User: The target is 4a-hydroxytetrahydrobiopterin dehydratase: MILKELLPYIEKELENFKDWKASEKSITKAFIFDSHINALKFVEAVSLEAISRESFPEIKLSYEKVELAFFSENDSDVFKQIDFIKKIEQFCDCYGLKFAPEKNI
The starting design is a 90-residue minibinder: SKKLSKKEQKKFDKYKAEARKLIVEVTLEINKEFADHPATQEEYRGKFLDVLADFKAAKKELDPDALKEVVKKFRALLKEVRAKGKALRQ

Here is the predicted structure of the unmutated complex.
């Protein structure tokens, strides 16, 4: 768990990104993609980035939904996790985040 | 079992609140000033974590004078981060 005094820092750093939930235990977000294959491609991108950063979120893939959870063991984890989240936010739009499917009929 | 006097409790709460404010200021400043200097950023994140450990200890011991010292350390670190950032831009 992290010191609760770091929560305002996390919230400030993530204020412009939607739907991240931060607590003393974790920082989490669910992503919904337009297809299973695009969700899988997103998981691959996150995993490759995790290997490069030596920082591994929990990744749960269910159909078109990917849930990421960064669990904190100590206060120093927060810096790596925020840096990683910012990178994820740079590329997540490339994988077709779900909007309501158009009824183009 | 340690109990603070009314005067000591007011001092403790004052410096705890100031330290909490500085924790946010220092972390954000390190990220901003050293965004393009990863080795420097990591160095100052380490210095921040050292002062943060002192903050945790001072809270645990209910020690107002230790919290005052923590506030001084965070203020000095913030000044050092700003000065180092300015030097790196020159």
């Amino acid at each position: 768990m992290i010191l609760k005094e770091l929560l305002p820092y996390i919230e400030k750093e993530l204020e412009n990104f939607k739907d991240w939930k931060a607590s003393e235990k974790s920082i989490t977000k669910a992503f919904i993609f337009d297809s299973h294959i695009n969700a899988l491609k997103f998981v691959e991108a996150v995993s490759l980035e995790a290997i490069s950063r030596e920082s591994f979120p929990e990744i749960k893939l269910s159909y078109e939904k990917v849930e990421l959870a960064f669990f904190s063991e100590n206060d120093s984890d927060v810096f790596k996790q925020i840096d990683f989240i910012k990178k994820i936010e740079q590329f997540c739009d490339c994988y077709g985040l779900k909007f309501a499917p158009e009824k183009n009929i | 079992s340690k109990k603070l006097s009314k005067k000591e409790q007011k001092k403790f709460d004052k410096y705890k609140a100031e330290a909490r404010k500085l924790i946010v200021e220092v972390t954000l400043e390190i990220n901003k000033e050293f965004a393009d200097h990863p080795a420097t950023q990591e160095e100052y994140r380490g210095k921040f974590l050292d002062v943060l450990a002192d903050f945790k200890a001072a809270k645990k011991e209910l020690d107002p004078d230790a919290l005052k010292e923590v506030v001084k350390k965070f203020r000095a670190l913030l000044k050092e981060v700003r000065a180092k950032g300015k030097a790196l831009r020159q």
Where do they meet?

Model: The binder's first helix lies along target Glu5, Tyr9, Lys12 and Glu13. Its second covers target Leu3, Leu6, Asp75, Ser76 and Phe79, and reaches Glu5 and Asp83. All structures and outcomes here are computed, not measured.

User: How does the binder fare with p.Lys47Arg/p.Phe55Tyr?

Model: In helix 2, Lys47 has no lasting target contact, while Phe55 rests on target Leu3 and Glu5. The pair scores above the start and becomes the baseline, the design that subsequent steps build on. Tyr55 keeps that packing and adds a hydrogen bond to target Glu5, though binder Arg20 loses its salt bridge there. The hydroxyl may help, but neither edit is tested alone.

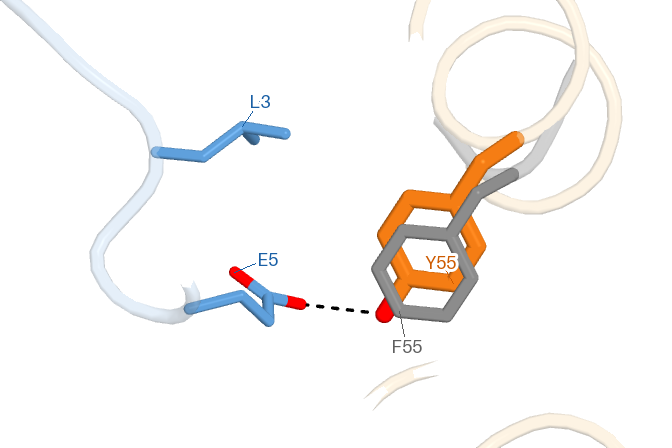
Binder p.Phe55Tyr beside target Leu3 and Glu5, with the old side chain gray, the new one orange and target residues blue. The close-ups each come from a single predicted structure, whose polar contacts are dashed; a bond that most other predictions lack is treated as absent in the text.

User: What about p.Leu28Met?

Model: Leu28, in helix 1, sits against target Tyr9, Lys12 and Glu13. The edit scores below the baseline and is dropped. Methionine touches the same residues, so the contacts don't explain the loss.

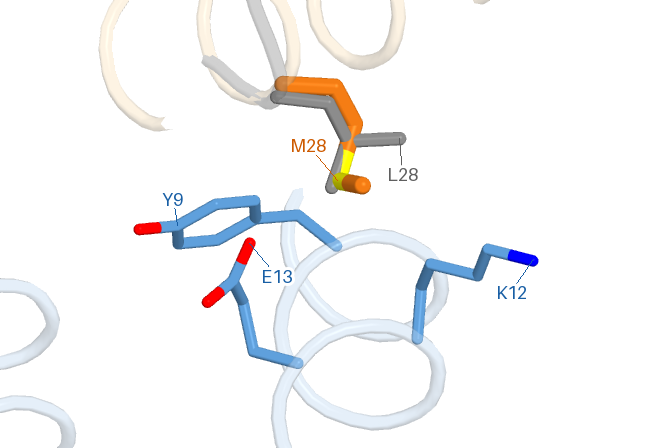
Binder p.Leu28Met with target Tyr9, Lys12 and Glu13.

User: And p.Ile23Leu?

Model: Ile23, also in helix 1, leans on target Glu5. Leucine scores below the baseline, so isoleucine stays. The new side chain also reaches target Leu6, but its different branching may fit less comfortably.

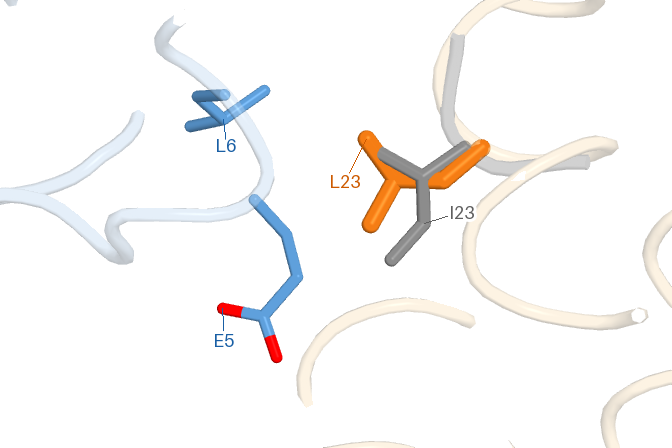
Binder p.Ile23Leu with target Glu5 and Leu6.

User: What does p.Arg20Tyr/p.Leu49Ile do?

Model: Arg20 touches target Glu5, and Leu49 covers target Asp75, Ser76 and Phe79. This step scores far below the baseline and is discarded. Tyr20 shifts to target Pro8, Ile49 keeps its neighbors, and binder Tyr55 loses target Leu3. Disturbed packing could stem from either edit.

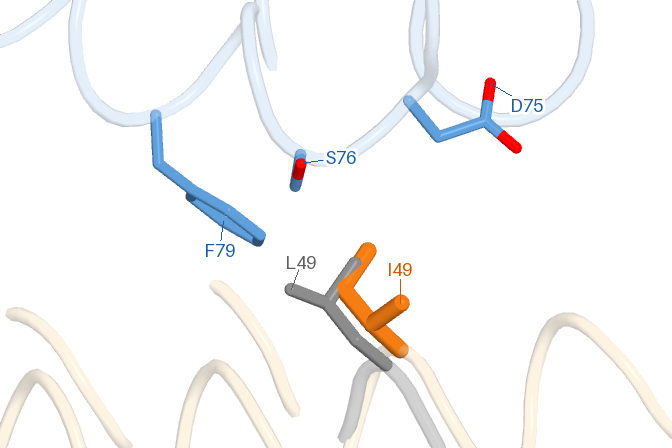
Binder p.Leu49Ile with target Asp75, Ser76 and Phe79.

User: How about p.Leu28Asp/p.Tyr55Lys?

Model: Leu28 meets target Tyr9, Lys12 and Glu13; Tyr55 touches target Leu3 and hydrogen-bonds to Glu5. The result scores below the baseline, which stands. Asp28 loses the packing and puts negative charge near target Glu13. Lys55 forms a salt bridge with target Glu5, apparently too little compensation for the lost contacts.

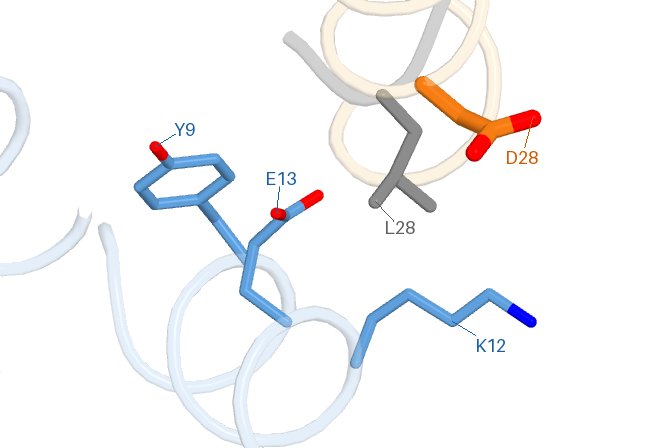
Binder p.Leu28Asp with target Tyr9, Lys12 and Glu13.

User: And p.Ala87Glu?

Model: Ala87, in helix 3, makes no stable target contact. The edit scores about level with the baseline and isn't kept. Glutamate finds no partner either, which probably explains the indifference.

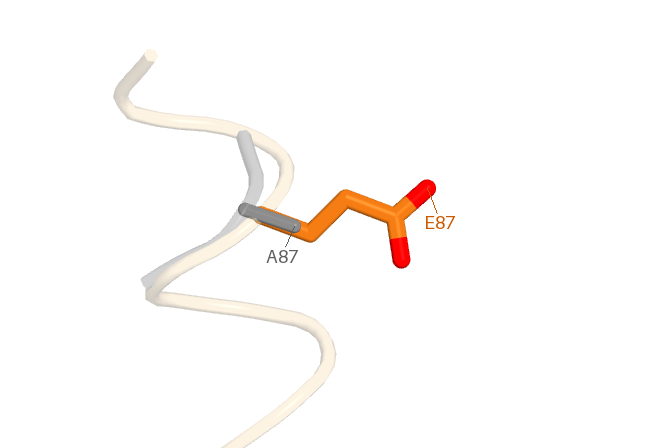
Binder p.Ala87Glu, with no target residue near enough to draw.

User: What happens with p.Leu28Tyr/p.Leu49Tyr?

Model: Leu28 lies against target Tyr9, Lys12 and Glu13, and Leu49 against target Asp75, Ser76 and Phe79. The pair scores far below the baseline and is dropped. The binder can't be placed reliably; perhaps one or both rings are too bulky.

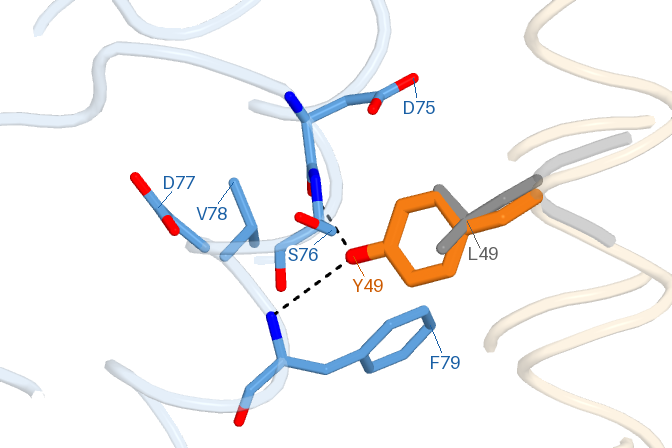
Binder p.Leu49Tyr with target Asp75, Ser76, Asp77, Val78 and Phe79.

User: What about p.Lys56Ala?

Model: Lys56, in helix 2, rests on target Leu3 and forms a salt bridge with target Asp75. Alanine scores far below the baseline, so lysine stays. No dependable arrangement emerges, suggesting that lysine's charge, its long nonpolar stem or both help anchor the binder.

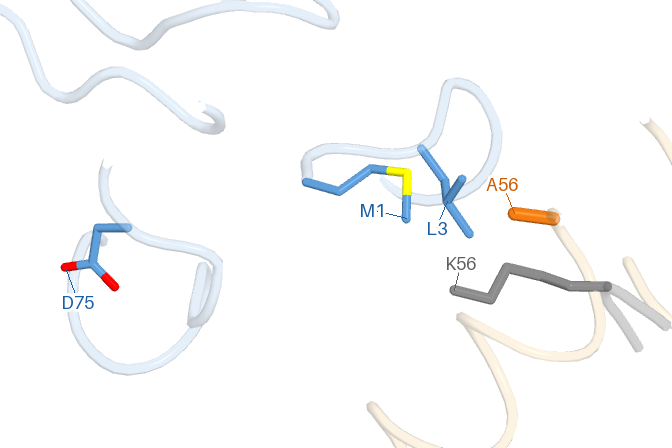
Binder p.Lys56Ala with target Met1, Leu3 and Asp75.

User: And p.Leu28Tyr/p.Leu52Arg?

Model: Leu28 contacts target Tyr9, Lys12 and Glu13, while Leu52 in helix 2 contacts target Leu3 and Asp75. Scoring far below the baseline, this pair is set aside. Its placement is uncertain, though added bulk or a partly buried charge could be responsible.

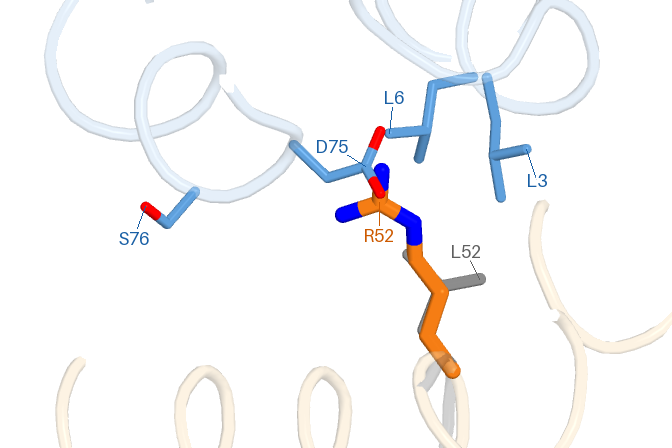
Binder p.Leu52Arg, overlaid on the earlier pose, with target Leu3, Leu6, Asp75 and Ser76.

User: How does p.Val24Leu fare?

Model: Val24, in helix 1, touches target Pro8. Leucine scores above the baseline and is carried forward. It reaches both target Pro8 and Tyr9, so its extra length probably fills space against those rings, even though binder Arg20 now sits near the like charge of target Lys4.

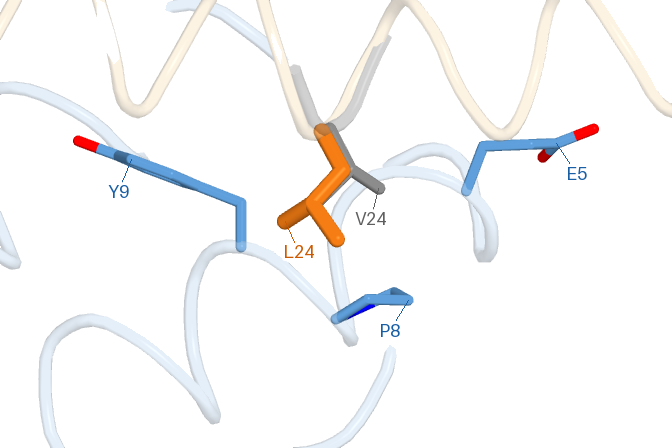
Binder p.Val24Leu with target Glu5, Pro8 and Tyr9.

User: And p.Leu28Met on this baseline?

Model: Leu28 still meets target Tyr9, Lys12 and Glu13. Methionine again scores below the baseline and is dropped. Its partners are unchanged; perhaps the more flexible chain costs more to hold in place.

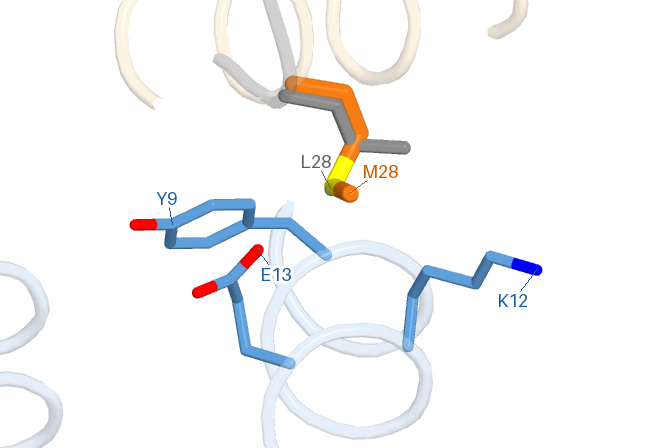
Binder p.Leu28Met beside target Tyr9, Lys12 and Glu13.

User: What does p.Thr27Pro/p.Asn31Glu do?

Model: In helix 1, Thr27 contacts target Tyr9 and Phe79. Asn31 rests on target Tyr9 and hydrogen-bonds to it and to target Glu13. The pair scores above the baseline and replaces it. Pro27 keeps both aromatic contacts, and Glu31 forms a salt bridge with target Lys86 despite lying near target Glu13. Binder Ile23 and Leu52 also reach target Leu6. Proline can bend a helix and may adjust the fit, but its effect can't be separated from glutamate's.

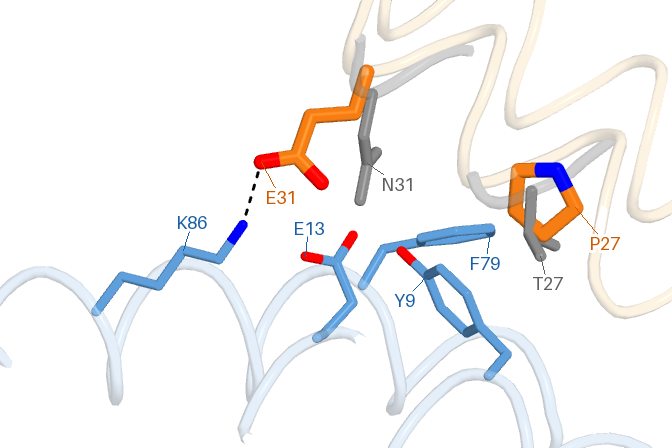
Binder p.Thr27Pro/p.Asn31Glu with target Tyr9, Glu13, Phe79 and Lys86.

User: How about p.Pro27Ala/p.Lys59Val?

Model: Pro27 sits against target Tyr9 and Phe79, and Lys59 in helix 2 pairs with target Glu5. This step scores far below the baseline and is discarded. There is no trustworthy pose to inspect. Valine cannot form the salt bridge and alanine offers less surface, so either could contribute.

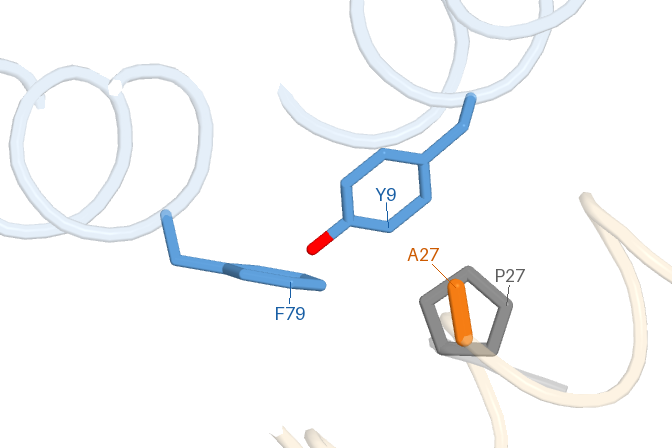
Binder p.Pro27Ala, overlaid on the earlier pose, with target Tyr9 and Phe79.

User: And p.Leu52Arg alone?

Model: Leu52 now touches target Leu3, Leu6 and Asp75. Arginine scores far below the baseline, so leucine stays. Arg52 forms salt bridges with target Glu5 and Asp75 and a hydrogen bond to the backbone of target Ile2, but leaves target Leu3. Binder Ile23 loses its packing, and binder Glu31 trades its salt bridge for contact with target Tyr9 and Phe79. The new polar bonds probably don't repay disrupting a hydrophobic patch.

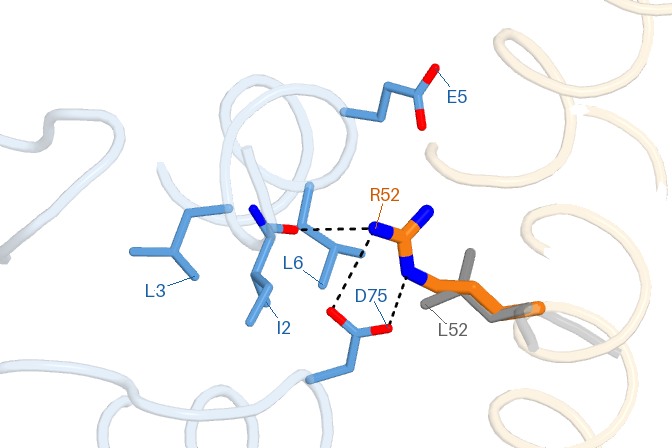
Binder p.Leu52Arg with target Ile2, Leu3, Glu5, Leu6 and Asp75.

User: What about p.Glu31Ser/p.Arg45Glu?

Model: Glu31 pairs with target Lys86, near target Glu13. Arg45, in helix 2, lies on target Phe79 and pairs with target Asp83. The variant scores about even with the baseline, which is retained. Both salt bridges go, but Ser31 hydrogen-bonds to target Glu13 and Glu45 still covers target Phe79. Those bridges may be dispensable, or the new bond and relieved repulsion may offset their loss.

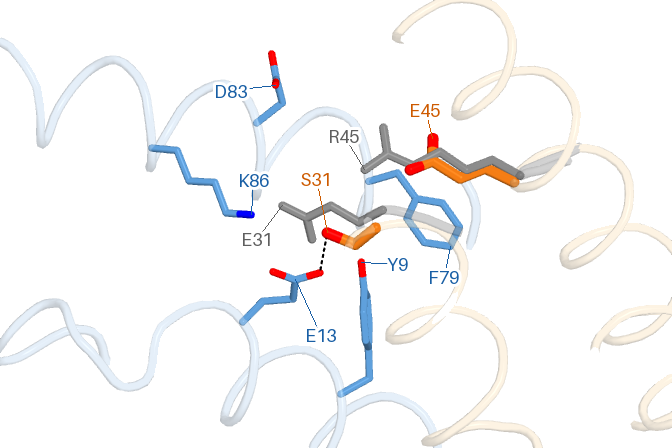
Binder p.Glu31Ser/p.Arg45Glu with target Tyr9, Glu13, Phe79, Asp83 and Lys86.

User: What happens with p.Arg45Leu/p.Leu52Glu?

Model: Arg45 engages target Phe79 and Asp83; Leu52 engages target Leu3, Leu6 and Asp75. Together the edits score far below the baseline and are dropped. The binder's position is unresolved. A carboxylate among leucines and beside target Asp75 is plausibly unfavorable, though neither edit is isolated.

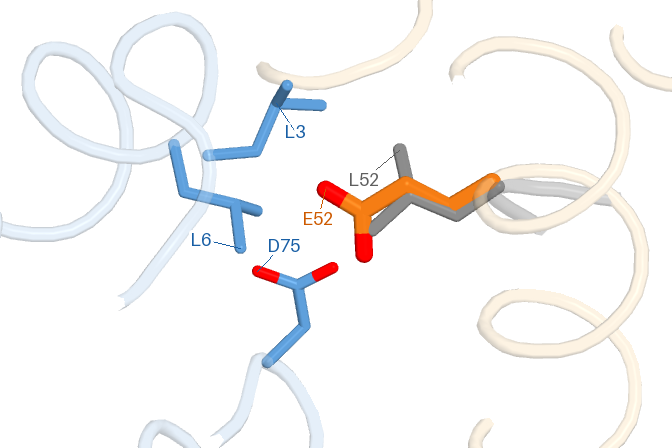
Binder p.Leu52Glu, overlaid on the earlier pose, with target Leu3, Leu6 and Asp75.

User: And p.Ile23Val/p.Glu31Met?

Model: Ile23 rests on target Glu5 and Leu6, while Glu31 pairs with target Lys86. The variant scores far below the baseline and isn't kept. Val23 only grazes target Leu6, Met31 settles against target Tyr9 and Lys12, and binder Tyr55 loses its hydrogen bond to target Glu5. Thinner packing and lost polar bonds may both matter.

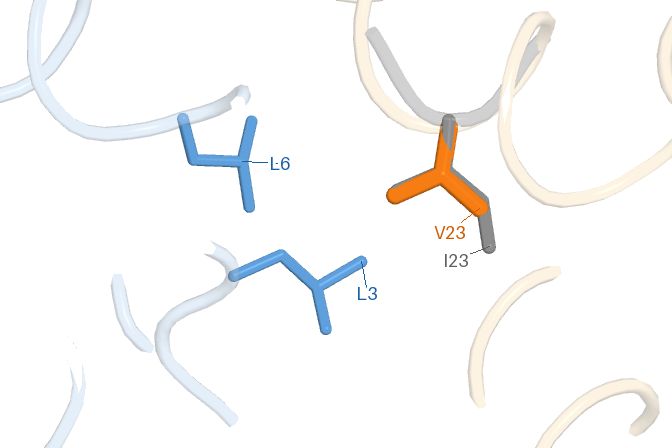
Binder p.Ile23Val, with the old binder overlaid on the new pose, beside target Leu3 and Leu6.

User: Which design is best overall?

Model: The one carrying p.Val24Leu/p.Thr27Pro/p.Asn31Glu/p.Lys47Arg/p.Phe55Tyr scores far above the start, with a confidently predicted interface. Its sequence is: SKKLSKKEQKKFDKYKAEARKLILEVPLEIEKEFADHPATQEEYRGRFLDVLADYKAAKKELDPDALKEVVKKFRALLKEVRAKGKALRQ

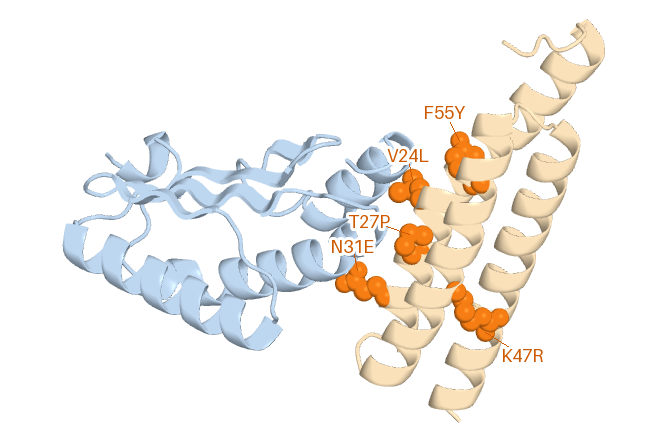
The final complex, with the target pale blue, the binder pale orange and side chains that differ from the start as orange spheres.

User: What does this target want from a binder?

Model: The predictions favor closely fitted nonpolar side chains bordered by polar contacts. On binder helix 1, that means isoleucine at 23 against target Glu5 and Leu6, and leucines at 24 and 28 around target Tyr9. Binder Pro27 and Glu31 are favored as a pair. On helix 2, Phe48, Leu49 and Leu52 cover target Leu3, Leu6 and Phe79, although position 48 is never varied.

At the border, the predictions favor binder Lys56 against target Asp75 and, on evidence from paired edits only, binder Tyr55 and Lys59 against target Glu5. The salt bridges from binder positions 31 and 45 look more negotiable. Avoid charge at binder position 52, alanine at 56, leucine at 23 and methionine at 28, and be wary of aspartate at 28 or large rings at 28 and 49. Extra contacts alone don't ensure better predicted binding; the side chain's shape and polarity must suit its site.